A 90-residue minibinder against a bacterial PRD domain-containing protein

The target was the PRD domain-containing protein from Enterobacterales; the sequence below may be only one domain of it.

Target sequence: MAFIRTLLEGRNITPNAVQEQMLTSHVRAMAHRSLTGEPLPEVEESLFEEISADSLEMAKAVVEQFGNLPVEEAWLLSVHFEVAKDNL

Starting binder sequence: SKKKKKKIKKIIKRTLIIVKQIAKDLKSEAKEKNDPDLVKEVEAEIKIIEKEIEEIEEELEEEDGDISTIITKLATLLDKLLKLIKLVQN

Here is the predicted structure of the unmutated complex.
Amino acid sequence: MAFIRTLLEGRNITPNAVQEQMLTSHVRAMAHRSLTGEPLPEVEESLFEEISADSLEMAKAVVEQFGNLPVEEAWLLSVHFEVAKDNL
Amino acid sequence: SKKKKKKIKKIIKRTLIIVKQIAKDLKSEAKEKNDPDLVKEVEAEIKIIEKEIEEIEEELEEEDGDISTIITKLATLLDKLLKLIKLVQN
């Protein structure tokens, strides 16, 4: 979480309390999949087609920290960052 | 305005993607805890959440849908999800 917070602060993104709890829960599940090798269910790429490049790049940087997670993890994580950008 | 309504609908759709994935992960985590009563409670709550997601998705497809009503339903759904997160992960 500290690494994610640093990235969000660098881009002036502030999740609200609900978004923060959902993000924390999701990142915990990512860590679990990394440790256990549990597969990520199939995701539909078209759901992510309008995600901004900066949200996706942040998510890729986070996913790379785990070293063993597929790119689809970055797609899902990027949605958290994208929604947080539109707070207000 | 139509432009603002479109943006809000997109945010809601993305939030539902987040909710669906968290619900899947909570179900898996509950099953690993070897607590059949917890699993039963979690699965029942997830079924309710999934039905609420479908209702919101149907309303989002309506051109003249009431955004205020959809936001209220989403807030209720998020409250249920947060309580479920605490039940499973705490």

Every structure and every statement about binding here came from computer modelling; nothing was measured in an assay.

The first mutant carried S28K, on helix 1 of the binder, and K86N, on helix 3. Predicted binding strength seemed much lower than for the parent, the best design so far, which here was the starting design. The old contacts were slight: the binder's S28 sat near target E38, and K86 near target Q21. With both mutations the model no longer placed the binder reliably. A lysine at 28 could in principle have met E38's negative charge, so these contacts don't explain the loss. The parent stayed as it was.

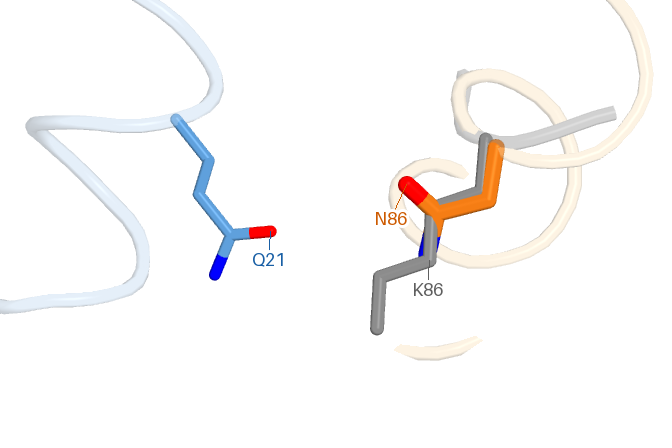
Close-up of K86N, laid onto the earlier design's pose, with the old side chain gray, the new one orange and target Q21 blue. Throughout, dashed lines are the polar contacts of just the one model drawn; only those that persist from model to model count as bonds in the text.

The second mutant combined I22L and E29D, both on helix 1. One would expect it to bind the target about as tightly as the parent. Binder I22 had rested on target M22; L22 kept that contact and also reached target S25 and H26. E29 had formed a salt bridge with target R28, and D29 held no steady contact. Aspartate has the same charge on a shorter side chain, which probably cost it the reach. The gain at 22 may have offset the loss at 29, but the pair can't be separated. Neither mutation was carried forward.

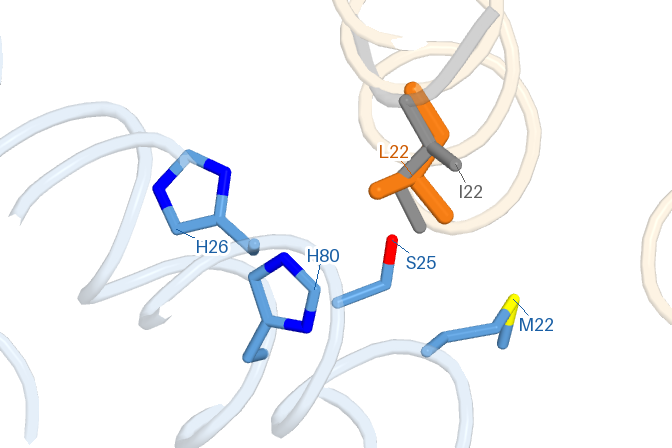
Close-up of I22L with target M22, S25, H26 and H80.

Next came I11T and E32D, again on helix 1. Together they were expected to leave binding about as it was. Binder I11 had lain against target D86, an odd partner for a greasy side chain, while T11 sat against target L88 instead. At 32 the shorter acid changed little: D32, like E32, hydrogen-bonded to target H32 and still faced the like charge of target E38. That unrelieved repulsion may be part of why nothing was gained. The parent was kept.

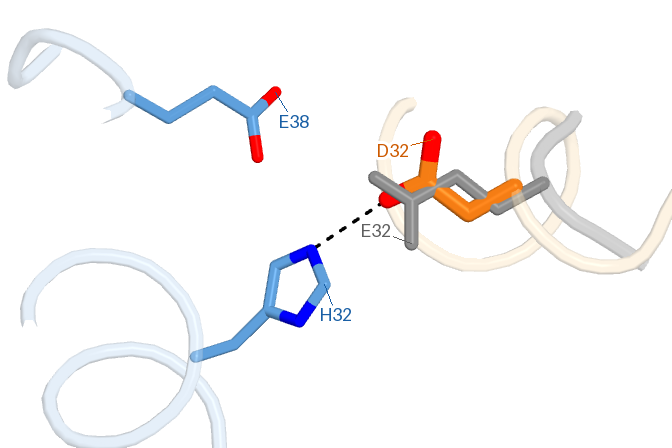
Close-up of E32D with target H32 and E38.

The fourth mutant held I18T, L26P and E29D on helix 1, plus L82I on helix 3. With these, the binder may well bind the target far less avidly, by prediction. In the parent, I18 filled a greasy patch made by target M22, V79 and H80; L82 lay on target V18 and Q21; E29 paired with target R28; and L26 only came near target S25. No dependable pose survived. Threonine is smaller and more polar than isoleucine, and proline commonly disrupts helices, so either could have contributed. The parent was unchanged.

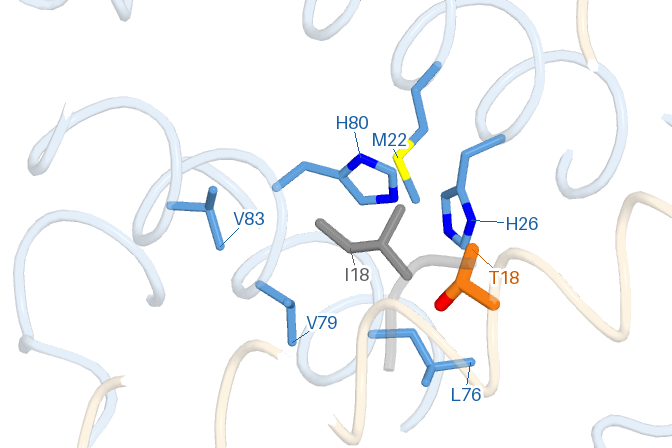
Close-up of I18T with target M22, H26, L76, V79, H80 and V83.

I18V and D25R, both on helix 1, were tried next. Predicted affinity for the target, relative to the parent, fell sharply. Binder D25 had touched target A29 and formed a salt bridge with target R33. An arginine there would set positive against positive, a likely source of trouble. V18 kept a greasy character but was one carbon smaller than I18. The model gave no trustworthy placement for either new side chain, so their shares of the loss remain unknown. Both were dropped.

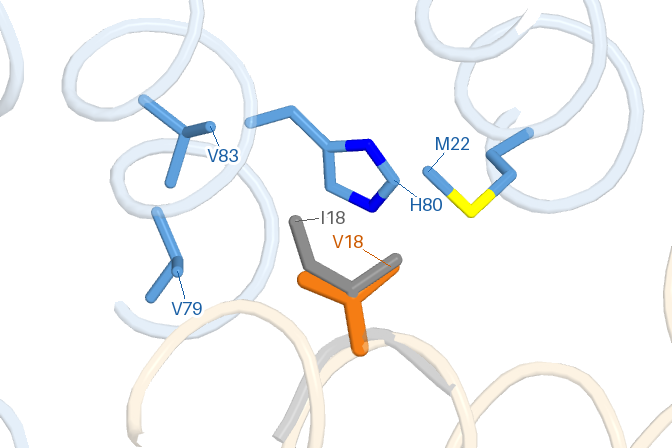
Close-up of I18V, laid onto the earlier design's pose, with target M22, V79, H80 and V83.

I17L and E29Q followed, one helix 1 position in the greasy contact and one at its charged edge. The computed outcome was a strongly destabilized complex with the target. I17 had packed against target L47 and F48, and E29 had paired with target R28. Glutamine is about glutamate's size but has no charge, so it could not keep that salt bridge. Yet D29 had also lost it without harm alongside I22L, so the missing bridge alone seems a thin explanation. With no confident pose to inspect, the cause stayed open, and the parent stood.

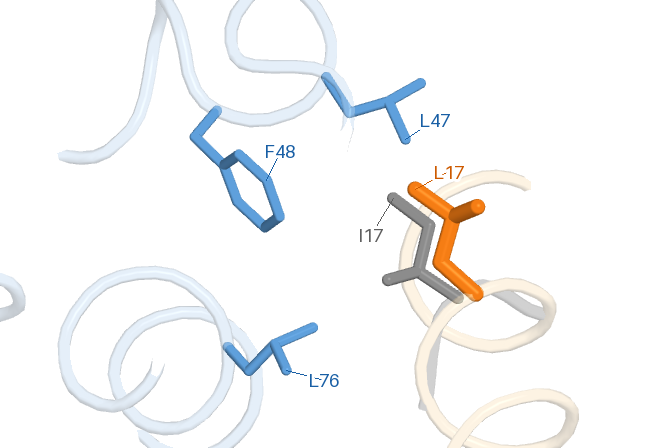
Close-up of I17L, laid onto the earlier design's pose, with target L47, F48 and L76.

A broader mutant changed I17L and I22Y on helix 1 and L81N and I85Y on helix 3. Its predicted binding strength seemed far lower than the parent's. I22 and L81 had both leaned on target M22, I85 on target S25, and I17 on target L47 and F48. The mutations put bulky aromatic rings at 22 and 85 and a polar amide at 81, and the interface could no longer be modelled with confidence. Swapping a greasy side chain for asparagine beside M22 probably didn't help, but four simultaneous mutations hide the culprit. None was retained.

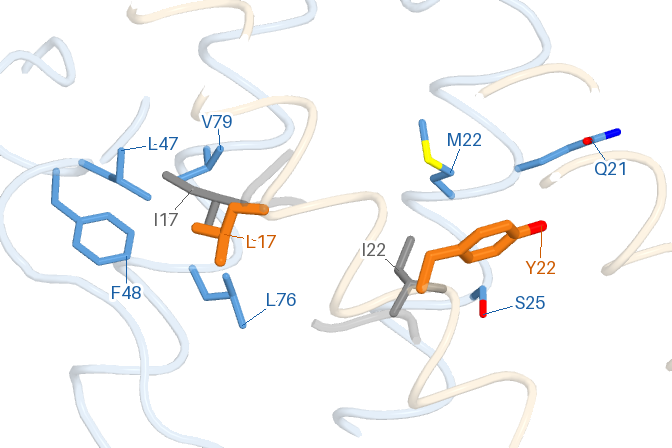
Close-up of I17L and I22Y with target Q21, M22, S25, L47, F48, L76 and V79.

The next mutant made four helix 1 mutations: K10R, I11T, K13R and E32R. One would expect it to bind the target more tightly than the parent. R10 kept the salt bridge that K10 had with target E50, and T11 now hydrogen-bonded to target D86. Residue 13 had no steady contact before or after. The clearest change was at 32, where E32 had faced target E38 with like charge; R32 formed a salt bridge with it while keeping the hydrogen bond to target H32. Turning repulsion into attraction is a plausible reason, though the group was not split. All four mutations were carried forward into a new parent.

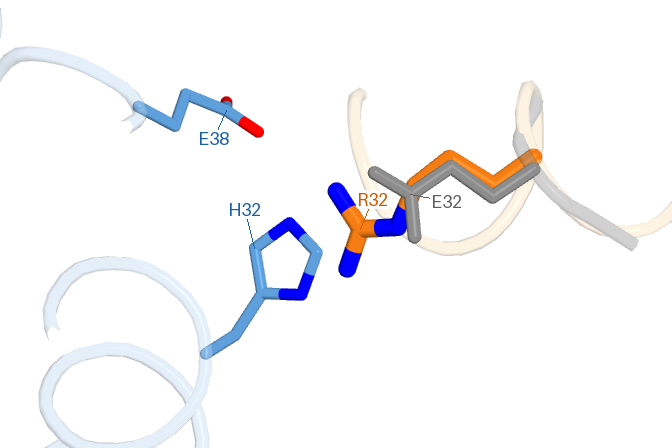
Close-up of E32R with target H32 and E38.

R14A and V19M, both on helix 1, were then added to that parent. Together they were expected to weaken binding. R14 had done several jobs: a salt bridge with target E82, a hydrogen bond to the backbone of target E50, and packing over target I51 and V79. A14 only came near target V79 and V83. V19 had sat close to target M22, and M19 did the same. The likely reason is that alanine is too small to replace what arginine had been covering. Both mutations were set aside.

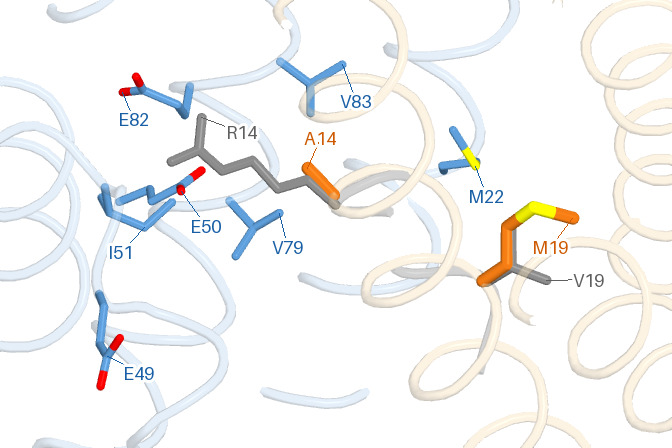
Close-up of R14A and V19M with target M22, E49, E50, I51, V79, E82 and V83.

The following mutant carried I22F, L26I and R32H on helix 1 and L78G on helix 3. With them, the binder may well bind the target much less avidly, according to the model. F22 still packed on target M22 and added target S25. H32 rested on target H32 but lost both the hydrogen bond to it and the salt bridge with target E38. L78 had covered target V18 and M22; glycine, with no side chain, left only a faint approach to V18. Those losses outweigh the gain at 22 on paper, though the share of each is unknown. The parent remained.

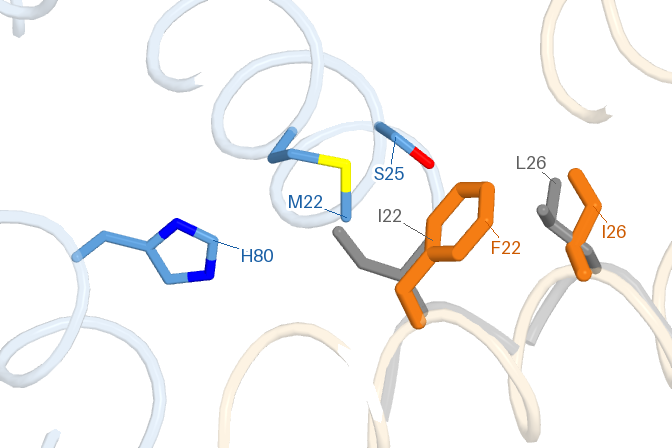
Close-up of I22F and L26I with target M22, S25 and H80.

K7R and R14L, on helix 1, came next. Predicted affinity for the target rose relative to the parent. R7 kept the salt bridge that K7 had made with target D86. L14 gave up R14's polar contacts with target E50 and E82 and packed on target I51, V79 and V83. Meanwhile the binder's R10 hydrogen-bonded to the backbone of E50 and packed on E50 and E82. A greasy side chain large enough to cover I51, V79 and V83 probably suits this spot, which also fits the poor showing of the smaller A14. Both mutations joined the parent.

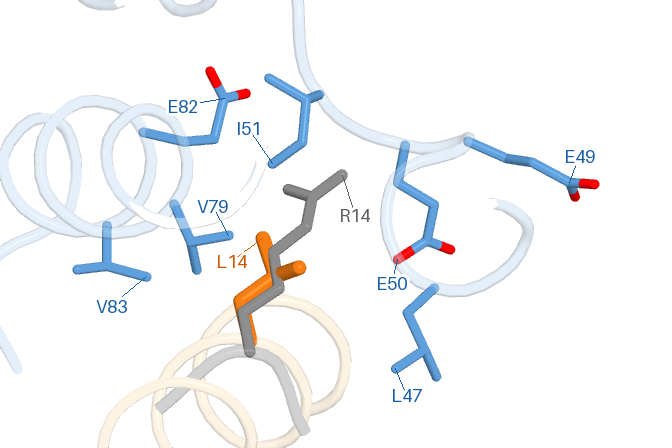
Close-up of R14L with target L47, E49, E50, I51, V79, E82 and V83.

L14I and I17L on helix 1 were then joined by L74E and Q89I on helix 3. The modelled result was a heavily destabilized complex with the target. I14 held target V79 and V83 but lost I51, while L17 packed on target L47. L74 had been near target L88, and E74 had no steady contact. Q89 had hydrogen-bonded to target S25; I89, unable to do so through its side chain, kept only its packing on target R28. Several small losses may have added up, but none can be singled out. The parent was left alone.

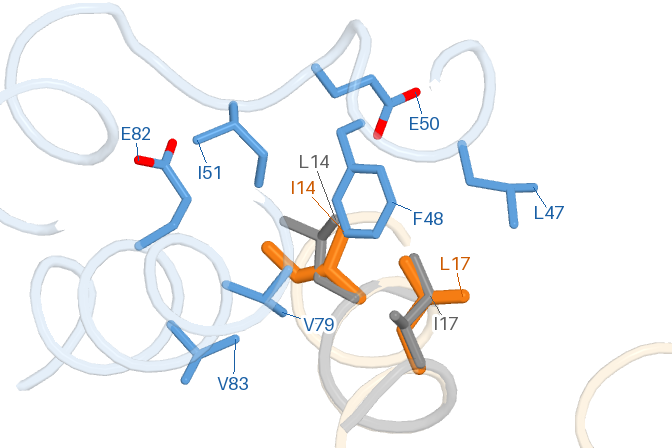
Close-up of L14I and I17L with target L47, F48, E50, I51, V79, E82 and V83.

T15I on helix 1 and L74P on helix 3 made the next pair. Predicted binding strength seemed lower than for the parent. I15 packed on target V83, where T15 had only been close, so that mutation gained greasy contact. Against this, L74's approach to target L88 vanished with P74, the binder's T11 lost its packing on target V83 and L88, and L14 lost I51. The new bulk at 15 may have pushed neighbors out of place, but the proline could equally be to blame. Neither mutation was adopted.

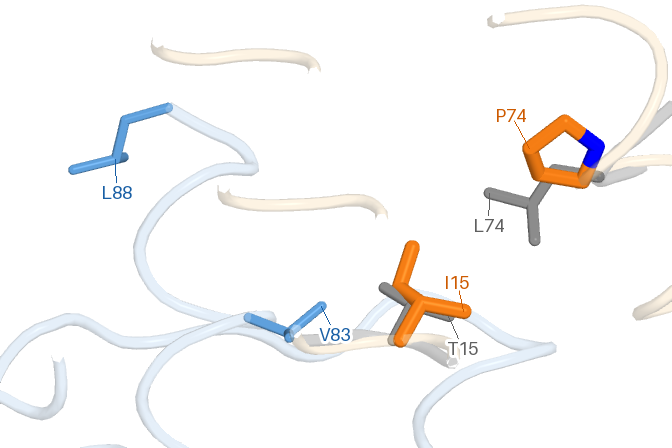
Close-up of T15I and L74P with target V83 and L88.

K24I on helix 1 and Q89N on helix 3 were tested together. One would expect this mutant to bind the target more tightly than the parent. K24 had made no steady contact, and I24 came close to target P41. N89 exchanged Q89's hydrogen bond with target S25 for one with target R28, while still packing on R28. A polar amide at 89 evidently could serve either partner in the model, but which mutation helped more is unknown. Both were carried forward, completing another new parent.

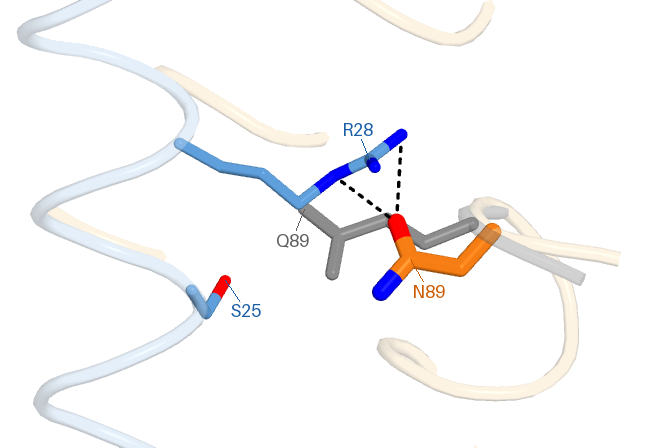
Close-up of Q89N with target S25 and R28.

The next mutant had I8V, L26M and R32Q on helix 1 and I85L on helix 3. It was expected to weaken binding. V8 stayed near target L88 as I8 had, M26 came near target S25 and R28, and L85 packed on S25 just like I85. The distinct loss was at 32: Q32 kept its hydrogen bond and packing with target H32 but, being uncharged, could not hold the salt bridge with target E38. That is the likeliest reason, though not an isolated one. The parent kept its place.

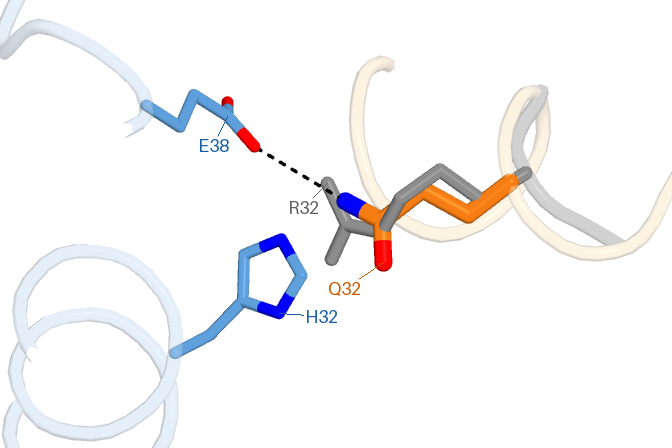
Close-up of R32Q with target H32 and E38.

I17V on helix 1 and I85Y on helix 3 followed. With this pair, the binder may well bind the target far less avidly, by prediction. V17 packed on target L47, whereas I17 had only come near L47, F48 and V79. Y85 still packed on target S25, as I85 had. The listed contacts therefore don't account for so large a drop; the bulk of the tyrosine is one suspect. Both mutations were rejected.

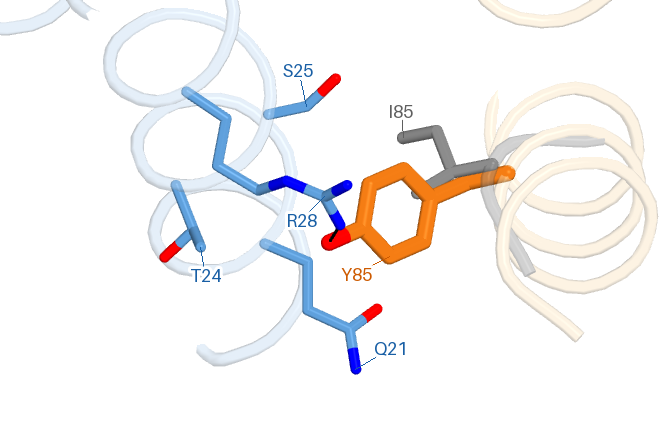
Close-up of I85Y with target Q21, T24, S25 and R28.

I22W and R32Q, both on helix 1, were tried together. Predicted affinity for the target fell steeply relative to the parent. W22 packed on target M22 and S25 and even hydrogen-bonded to S25. But the binder's L78 and L81 both lost their hold on M22, and Q32 again lacked the salt bridge with target E38. The large ring may have crowded out its helix 3 neighbors, gaining contacts locally and losing them nearby. The parent was not changed.

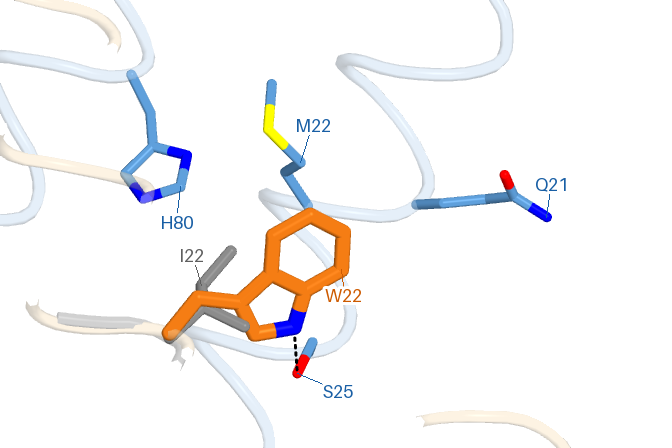
Close-up of I22W with target Q21, M22, S25 and H80.

K73A and L82I, both on helix 3, came next. The computed outcome left the complex with the target about as stable as before. Residue 73 had no steady target contact as lysine or as alanine. I82 packed on target V18 and Q21, just as L82 had. The two side chains are equally greasy and the same size, which fits the flat result. The parent was kept.

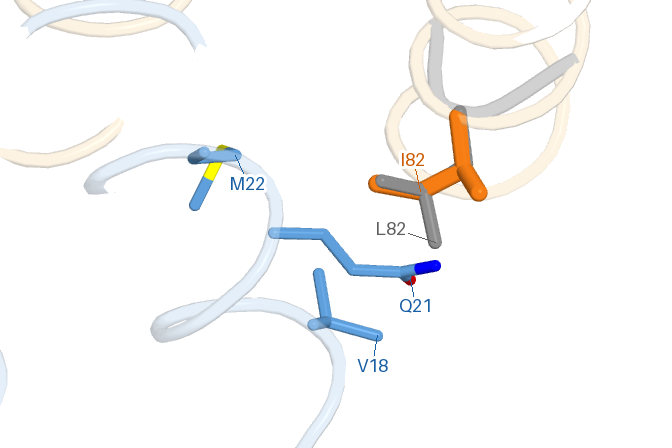
Close-up of L82I with target V18, Q21 and M22.

The last mutant paired I18L on helix 1 with I85H on helix 3. Its predicted binding strength seemed lower than the parent's. L18 kept target M22, V79 and H80 but lost V83. H85 merely came near target S25, where I85 had packed. Histidine is more polar than isoleucine, so it probably suited that packing less well, but the change at 18 may have mattered too. Neither was retained.

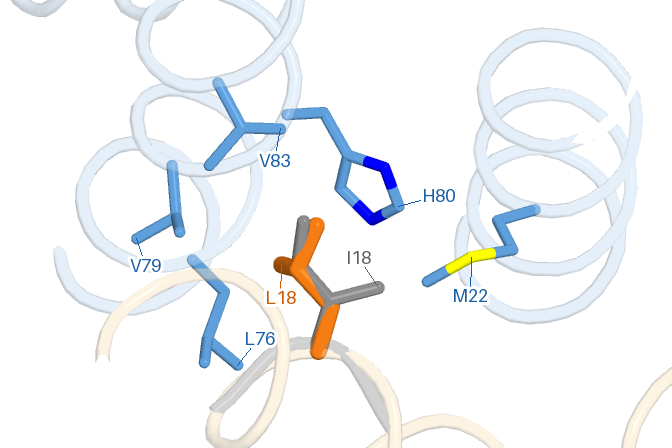
Close-up of I18L with target M22, L76, V79, H80 and V83.

The overall best was therefore the parent that included K24I and Q89N. It differed from the starting design by K7R, K10R, I11T, K13R, R14L, K24I, E32R and Q89N, and was predicted to bind far better than the start.

Final binder sequence: SKKKKKRIKRTIRLTLIIVKQIAIDLKSEAKRKNDPDLVKEVEAEIKIIEKEIEEIEEELEEEDGDISTIITKLATLLDKLLKLIKLVNN

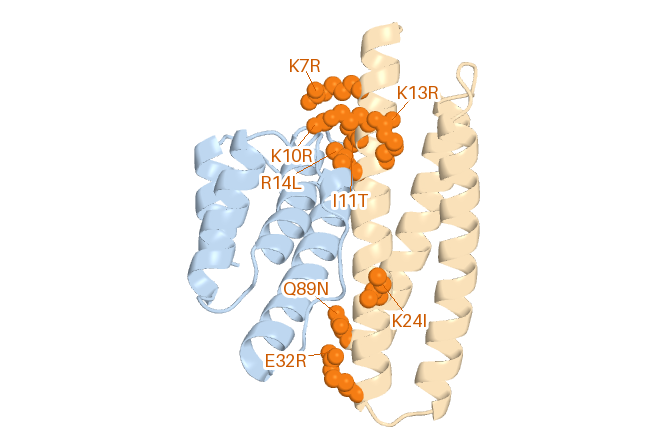
The whole final complex, with the target pale blue, the binder pale orange, and the side chains that differ from the start shown as orange spheres.

Taken together, the predictions favor a greasy core with charged residues around it. On helix 1, position 14 wants a side chain big enough to cover target I51, V79 and V83: leucine appeared in a better mutant, alanine and isoleucine in worse ones. Position 18 faces M22, V79, H80 and V83, and isoleucine outlasted threonine, valine and leucine, always in company with other mutations. Isoleucine also outlasted leucine and valine at 17, for reasons the contacts leave unclear. At 22, isoleucine or leucine served against M22, while the aromatic residues appeared only in much weaker mutants.

On helix 3, leucines at 78 and 81 cover M22, with 78 also reaching V18; glycine at 78 and asparagine at 81 came with large losses. Position 82 accepted leucine or isoleucine against V18 and Q21. Position 85 is best left as isoleucine, since leucine, histidine and tyrosine all came in weaker mutants. At 89, a polar amide that can hydrogen-bond to S25 or R28 looks preferable to isoleucine.

Around that core, charge should oppose charge. Arginines at 7, 10 and 13 suit the acidic D86, E50 and E82, and arginine at 32 suits E38, where glutamate or aspartate meets like charge and glutamine or histidine loses the salt bridge. Aspartate at 25 matches R33, and arginine there is best avoided. Glutamate at 29 pairs with R28, though losing that pairing was tolerated once. Proline at 26 or 74 also appeared only in weaker mutants. Most of these mutations were tested in groups, so each preference is a lead to test singly, not a settled rule.